# A two-helix minibinder on a bacterial PIN domain: notes on the interface

## The covered surface

The target surface here is mostly helical and mostly nonpolar. F12 and L13 lie at one side, Y61, A62, S64, G65, L66 and G68 run through the middle, and A78, F81, L84, A85 and Q88 lie beyond them. L69 and T70 sit in an adjoining loop. The protein is a bacterial PIN domain, a fold best known from nucleases that cut RNA.

Target sequence: MIAVDTNVIVRFLTRDDEAQYLKAYRIFAESALLFIPTTVILETEWVLRFSYRFPSDRIGYALSGLLGLTNVMTENKAAVFNALAWHQQGMDFADALHLACSSSANEFVSFDKKLINKAIGLNVDIKLIDPSTLPRRWINNSSKSSIPYCL

The binder is a 71-residue minibinder that meets this surface with its second and third helices.

Starting binder sequence: MSLKEKITELERLAEKYQRDGSLSEADKARVRELHMVISFELVAEGGSEETKEVSKRFNRYFPTFLQILAQ

Everything said below about structure and binding was computed, not observed in an experiment.

In the starting model, helix 2 of the binder set F40 against the target's F12, G65, L66 and L69, while H35 hydrogen-bonded to the target's S64. Helix 3 brought N59 to the target's Y61, F62 to S64 and Q88, and L66 to F81, L84 and A85.

## From the L69 loop to L13

The first variant carried four edits, M36->H, F40->I, L42->F and N59->M. As a result of this set, predicted affinity decreased sharply, and the starting design stayed the best design so far. Before, binder M36 packed on the target's L69, F40 filled the patch around F12, L42 lay on Y61, and N59 hydrogen-bonded to Y61. Afterwards H36 and I40 had no steady contact, F42 met G68, and M59 lay against F12, F28, A29 and L69. The whole binder had settled in a different pose, so no single edit can be blamed.

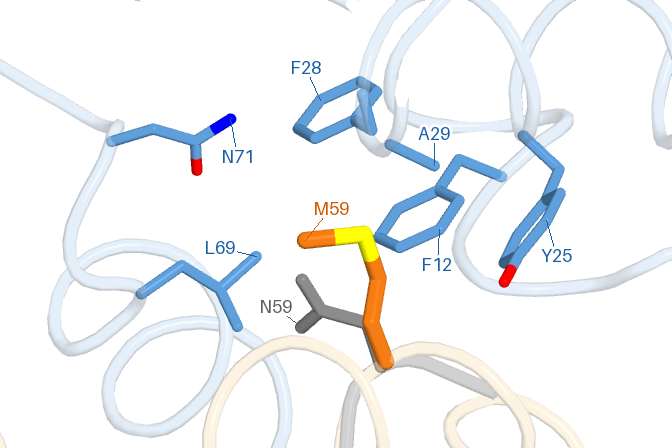
Close-up of N59->M, with the old binder laid onto the new pose: old side chain gray, new one orange, and target residues including F12, F28, A29 and L69 blue. These views use one predicted model apiece and draw its polar contacts as dashes; the text follows the consensus of the predictions, so the two can differ.

The next variant made one edit on helix 2, A44->F. It probably improved binding, by a clear margin in the prediction, and became the best design so far. A44 had made no steady contact with the target; F44 packed on the target's L13. Elsewhere, binder P63 picked up a contact with Q88. The likely reason is that a large nonpolar ring covers nonpolar L13, which the small alanine left alone.

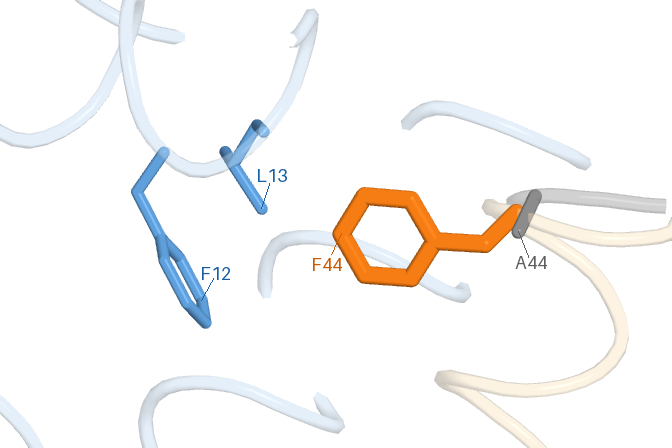
Close-up of A44->F beside target residues F12 and L13.

## Y61, S64 and Q88 in the middle of the site

L42->A came next, also on helix 2. Versus the best design so far, this variant was predicted to bind far worse, and it was dropped. L42 had packed on the target's Y61. With alanine there, the modelling gave no trustworthy placement of the binder, so no new contacts can be read. Alanine is much smaller, and probably left the tyrosine ring poorly covered.

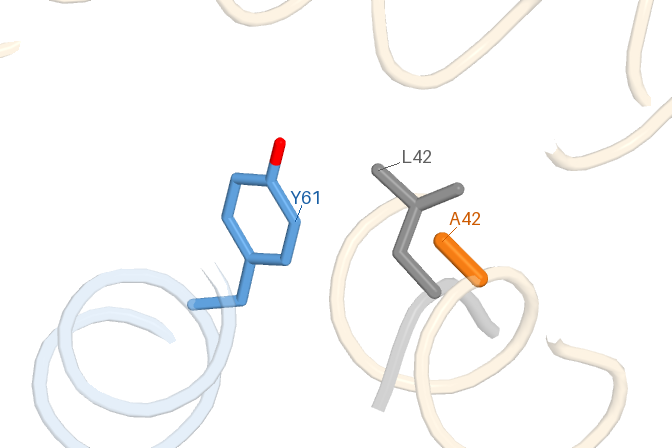
Close-up of L42->A near target residue Y61, with the variant laid onto the earlier design's pose.

On helix 3, the edit was F62->L. With it present, the binder's hold on the target was predicted to loosen greatly, so F62 stayed. The phenylalanine had touched the target's G60, Y61, S64 and Q88; the leucine kept only Q88. The hydrogen bond from H35 to S64 and the one from the backbone of N59 to Q88 also disappeared, while M36 gained G65. Leucine is nonpolar too, but lacks the flat aromatic ring, which may be why it covered less here.

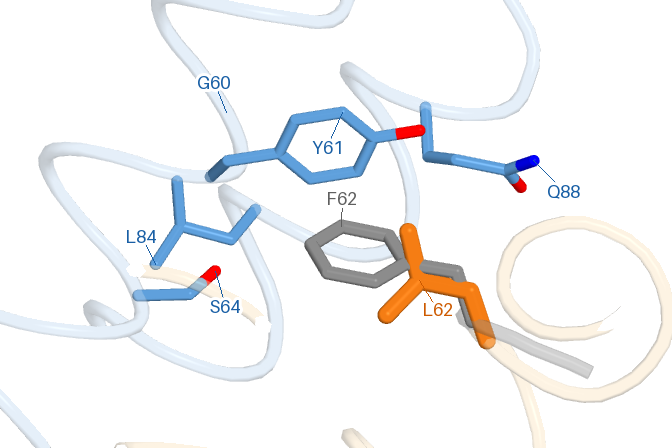
Close-up of F62->L among target residues G60, Y61, S64, L84 and Q88.

F40->Y tested the center of helix 2. As a result, predicted affinity decreased sharply, and the edit was not kept. F40 had packed on the target's F12, G65, L66 and L69. No dependable pose came out for Y40, so its contacts are unknown. The edit adds only a hydroxyl group, and a plausible reason for the loss is that this polar group suits such a nonpolar patch poorly.

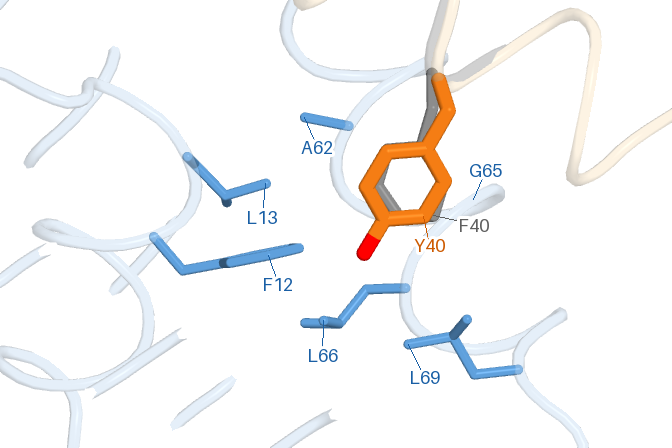
Close-up of F40->Y near target residues F12, G65, L66 and L69, with the variant laid onto the earlier design's pose.

The following variant carried H35->R. The edit probably impaired binding, and by a large margin in the prediction; H35 remained. The histidine had both hydrogen-bonded to and packed on the target's S64. The arginine could not be placed with any confidence, so what replaced those contacts is unclear. Its greater length and positive charge are the likeliest difficulty beside a small serine.

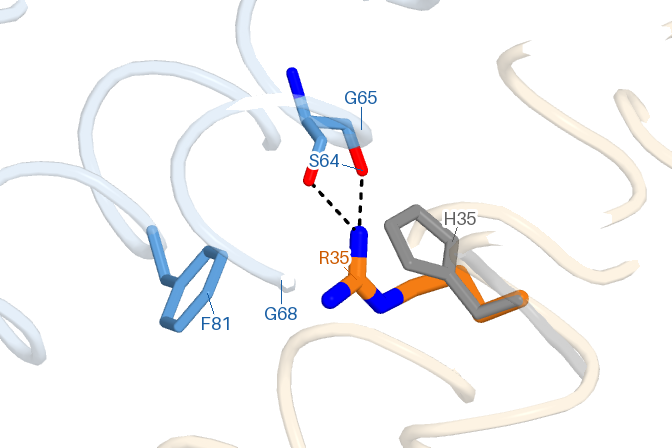
Close-up of H35->R near target residues S64, G65, G68 and F81.

The same position was then given H35->Y. Versus the best design so far, the variant was predicted to bind far worse and went no further. Yet Y35 kept both the hydrogen bond to the target's S64 and the packing on it. What changed lay on helix 3, where F62 lost G60 and P63 lost Q88. Those two losses hardly seem enough to account for so large a drop, and the contacts leave it largely unexplained.

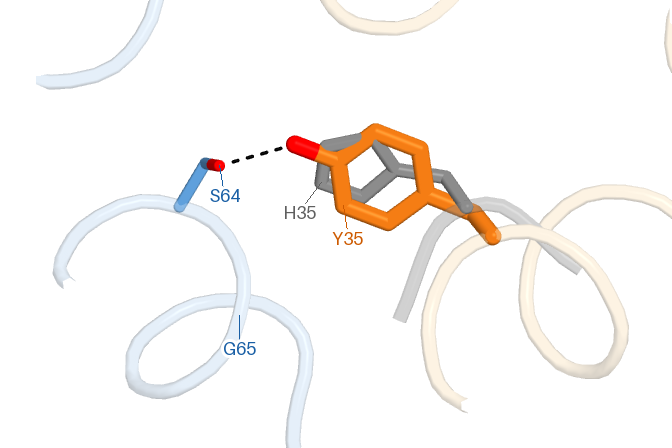
Close-up of H35->Y near target residues S64 and G65.

Helix 3 came up again with F62->I. With isoleucine in place, the binder's hold was predicted to loosen, plainly though less severely than with leucine, and F62 stayed. I62 kept the target's Q88 but lost G60, Y61 and S64. H35 lost its hydrogen bond to S64, P63 lost Q88, and M36 gained G65. As with leucine, an aliphatic chain probably covers this patch less well than an aromatic ring.

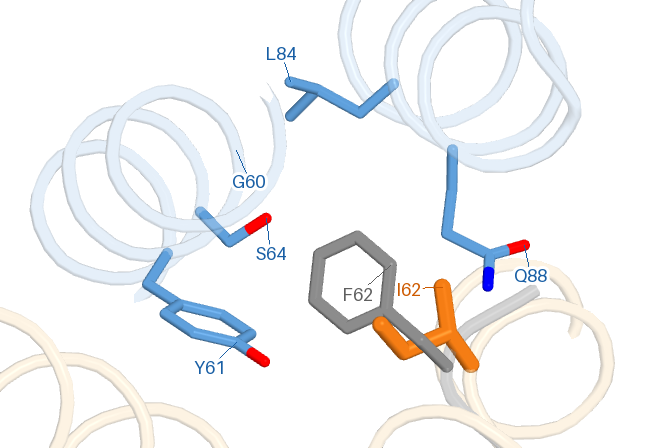
Close-up of F62->I among target residues G60, Y61, S64, L84 and Q88.

## Sets of edits on each helix

One variant combined F40->Y, L42->M and F44->L on helix 2 with L66->A on helix 3. As a result of the set, predicted affinity decreased sharply, and none of it was carried forward. The original residues had covered the target's F12 patch, Y61, L13, and the group F81, L84 and A85, respectively. No reliable pose was found for the variant. F40->Y had already done badly alone, but the shares of the other three edits cannot be separated.

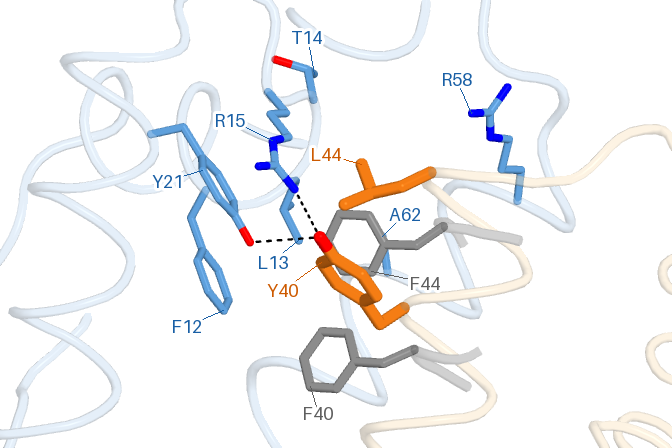
Close-up of F40->Y and F44->L near target residues F12, L13, R58 and A62.

Another set lay wholly on helix 3: F58->Y, F62->L, P63->D and L69->F. Together these edits probably impaired binding, with a large predicted loss, and the best design so far was unchanged. F58 had packed on the target's Y61, F62 on G60, Y61, S64 and Q88, P63 on Q88 and Q89, and L69 on F81. The variant's pose was too uncertain to show what replaced them. F62->L was costly by itself; the effects of the others remain open.

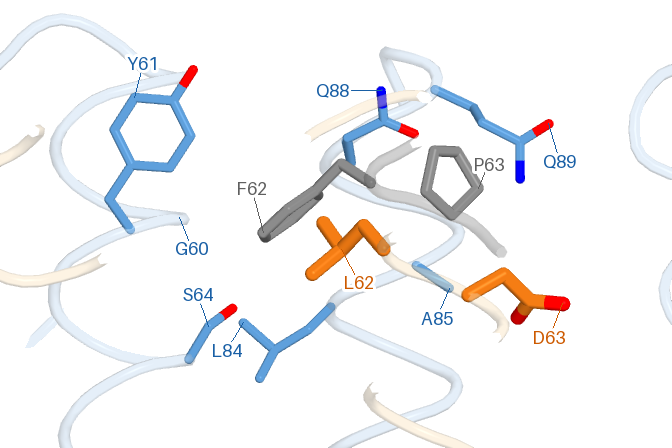
Close-up of F62->L and P63->D among target residues Y61, S64, A85, Q88 and Q89.

## The Q88 edge, the F12 patch and Y61

P63->A was then tried alone on helix 3. Versus the best design so far, it was predicted to bind better, by a clear margin, and it took over that place. This happened although contact was lost: P63 had packed on the target's Q88 and Q89, whereas A63 only grazed A85. The interface therefore does not explain the gain. It may come from the binder itself, since alanine suits a helix better than proline usually does.

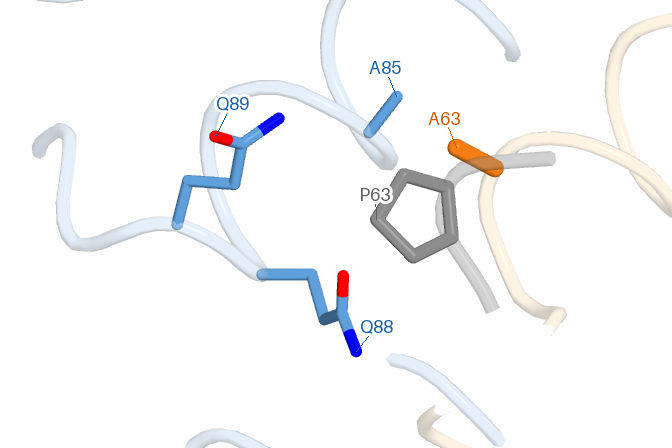
Close-up of P63->A near target residues A85, Q88 and Q89.

F40->W put the largest aromatic side chain at the center of helix 2. With it present, the binder's hold on the target was predicted to loosen greatly, so F40 was retained. In this round's reference, F40 packed on the target's F12, G65 and L69; W40 touched those and also L13 and L66, and F62 gained Y61. More contacts did not mean a better prediction. Tryptophan's extra bulk may be too much for this spot, though the contacts do not show it.

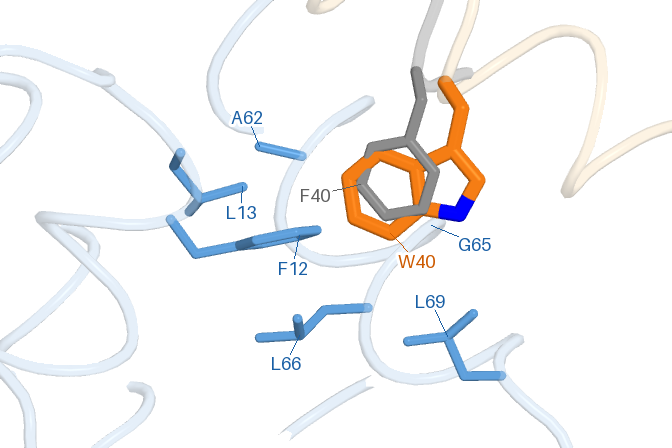
Close-up of F40->W among target residues F12, L13, G65, L66 and L69.

L42->R returned to the target's Y61. As a result, predicted affinity decreased sharply, and L42 stayed. The leucine had packed on Y61; the arginine still did, and added a hydrogen bond to it. Meanwhile F40 gained L66 and F62 gained Y61, but N59 lost its packing on Y61. The likely cost is that of putting a long, charged chain where a compact nonpolar one had been.

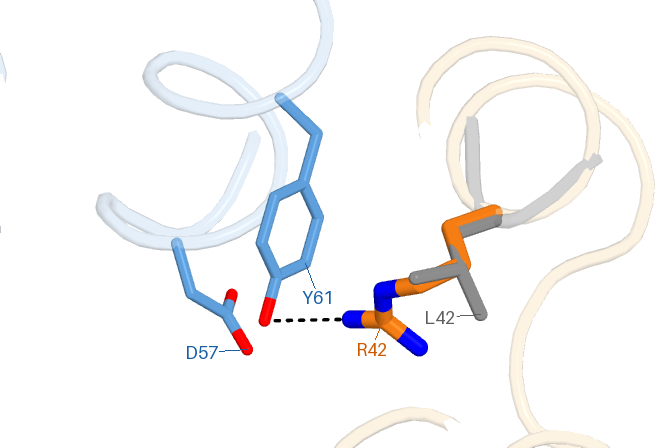
Close-up of L42->R near target residues D57 and Y61.

## The ends of the helices and the loop

A70->V was made near the end of helix 3. The edit probably made no real difference to binding, and the variant was not carried forward. A70 had packed on the target's A78, and V70 touched both A78 and F81. R32 on helix 2 also gained a hydrogen bond to the backbone of the target's G68 and packing on T70. A slightly larger nonpolar chain seems to fit here, but the added contacts brought no predicted gain.

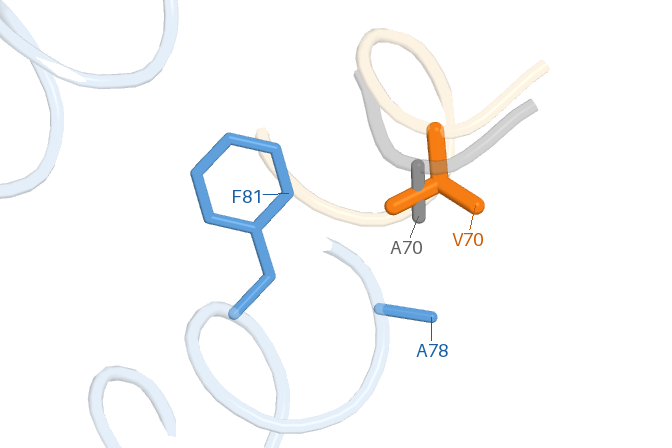
Close-up of A70->V near target residues A78 and F81.

The next set joined M36->I, F40->W and L42->W on helix 2 to A63->M on helix 3. Versus the best design so far, this variant was predicted to bind far worse, and it was set aside. The residues replaced had met the target's L69, the F12 patch, Y61 and, faintly, A85. No credible pose emerged. F40->W had already been costly alone, and two tryptophans add much bulk, but the set does not reveal what the other edits did.

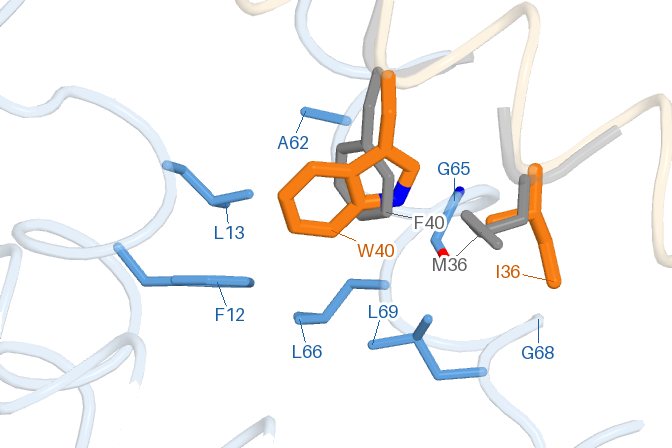
Close-up of F40->W and M36->I among target residues F12, G65, L66, G68 and L69.

Another four-part variant brought M36->V and S39->A on helix 2, G46->P in the loop after it, and L66->M on helix 3. With these edits present, the binder's hold was predicted to tighten, by a clear margin, and all four were carried forward. On the target, V36 packed on G68 instead of L69, A39 kept Y61, P46 gained R58, and M66 added S64 to F81, L84 and A85. Nearby, R32 gained G68, F40 gained L66 and F44 gained F12. The broader nonpolar contact may have helped, but no edit can be credited separately.

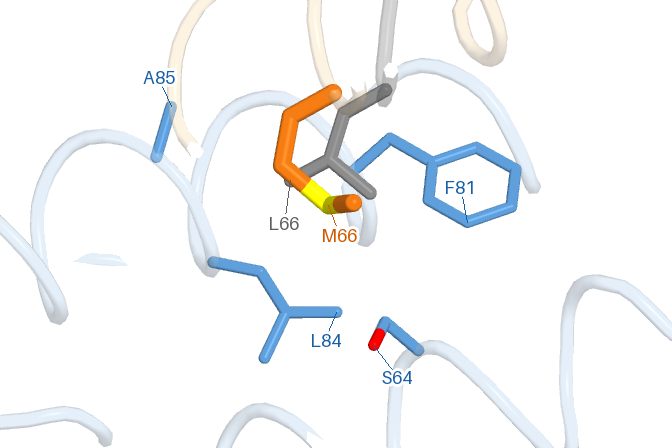
Close-up of L66->M among target residues S64, F81, L84 and A85.

The next variant combined H35->T and F40->L on helix 2 with S55->A and N59->D on helix 3. As a result of the set, predicted affinity held about level, so the best design so far was kept. T35 lost the target's S64, L40 kept only G65 of its four contacts, and F62 lost Y61. A55 grazed Y61 just as S55 had. D59 kept N59's contacts with Y61 and Q88, but put a negative charge near the target's D57. Why such losses cost so little is not evident from the contacts.

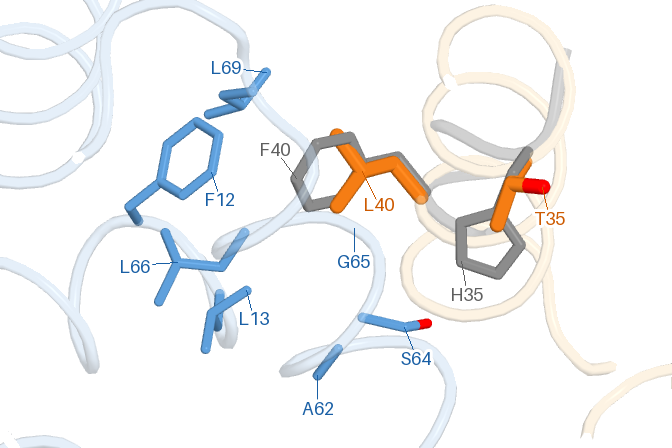
Close-up of F40->L and H35->T among target residues F12, S64, G65, L66 and L69.

S55->W was then tried alone on helix 3. It probably made no real difference to binding, and it was not adopted. Both S55 and W55 did no more than graze the target's Y61. Even a large aromatic ring found little to cover, which suggests that this position lies at the margin of the interface.

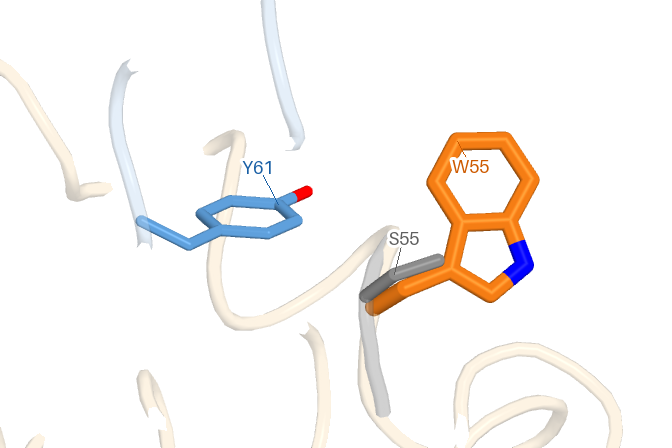
Close-up of S55->W near target residue Y61.

The overall best was therefore the variant with M36->V, S39->A, G46->P and L66->M, built on the earlier A44->F and P63->A. It was predicted to bind far better than the starting design.

Final binder sequence: MSLKEKITELERLAEKYQRDGSLSEADKARVRELHVVIAFELVFEPGSEETKEVSKRFNRYFATFMQILAQ

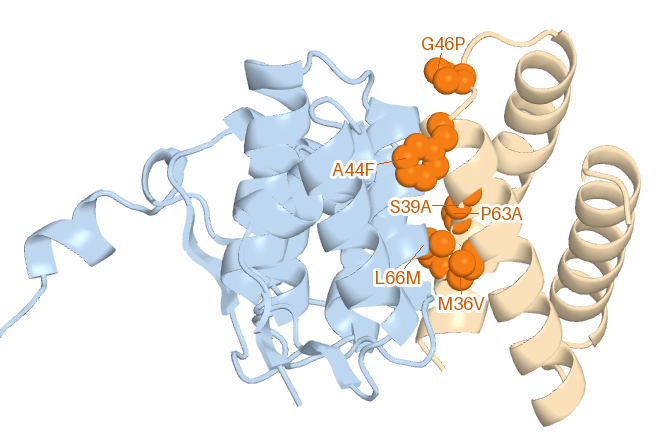
The whole final complex, with the target pale blue, the binder pale orange, and the side chains that differ from the start shown as orange spheres.

## What this target wants from a binder

The predictions favor a nonpolar core on helix 2. Position 40, facing the target's F12, G65, L66 and L69, is best served by phenylalanine: tyrosine and tryptophan each cost a great deal alone, while leucine was tolerated only within a set that held level. Position 42 favors leucine against Y61, since both a smaller alanine and a charged arginine did badly. Position 44 gains from a phenylalanine that reaches L13.

Position 35 favors histidine beside the target's S64. Arginine and tyrosine were both costly, even though tyrosine kept the hydrogen bond; threonine passed in a mixed set, so that contact may not be indispensable.

On helix 3, position 62 wants phenylalanine across G60, Y61, S64 and Q88, because leucine and isoleucine both weakened the prediction. N59 links Y61 and Q88 in the final model, but was changed only alongside other residues, so its own weight is unknown. Alanine is favored over proline at 63, for reasons the contacts do not show. Methionine at 66, valine at 36, alanine at 39 and proline at 46 are supported only as a group.

Positions 55 and 70 look forgiving. What the predictions advise against is polarity or extra bulk at 40, charge at 35 or 42, and loss of the aromatic ring at 62. They also warn against counting contacts alone: W40 and R42 gained some and still fared far worse, while A63 lost some and fared better.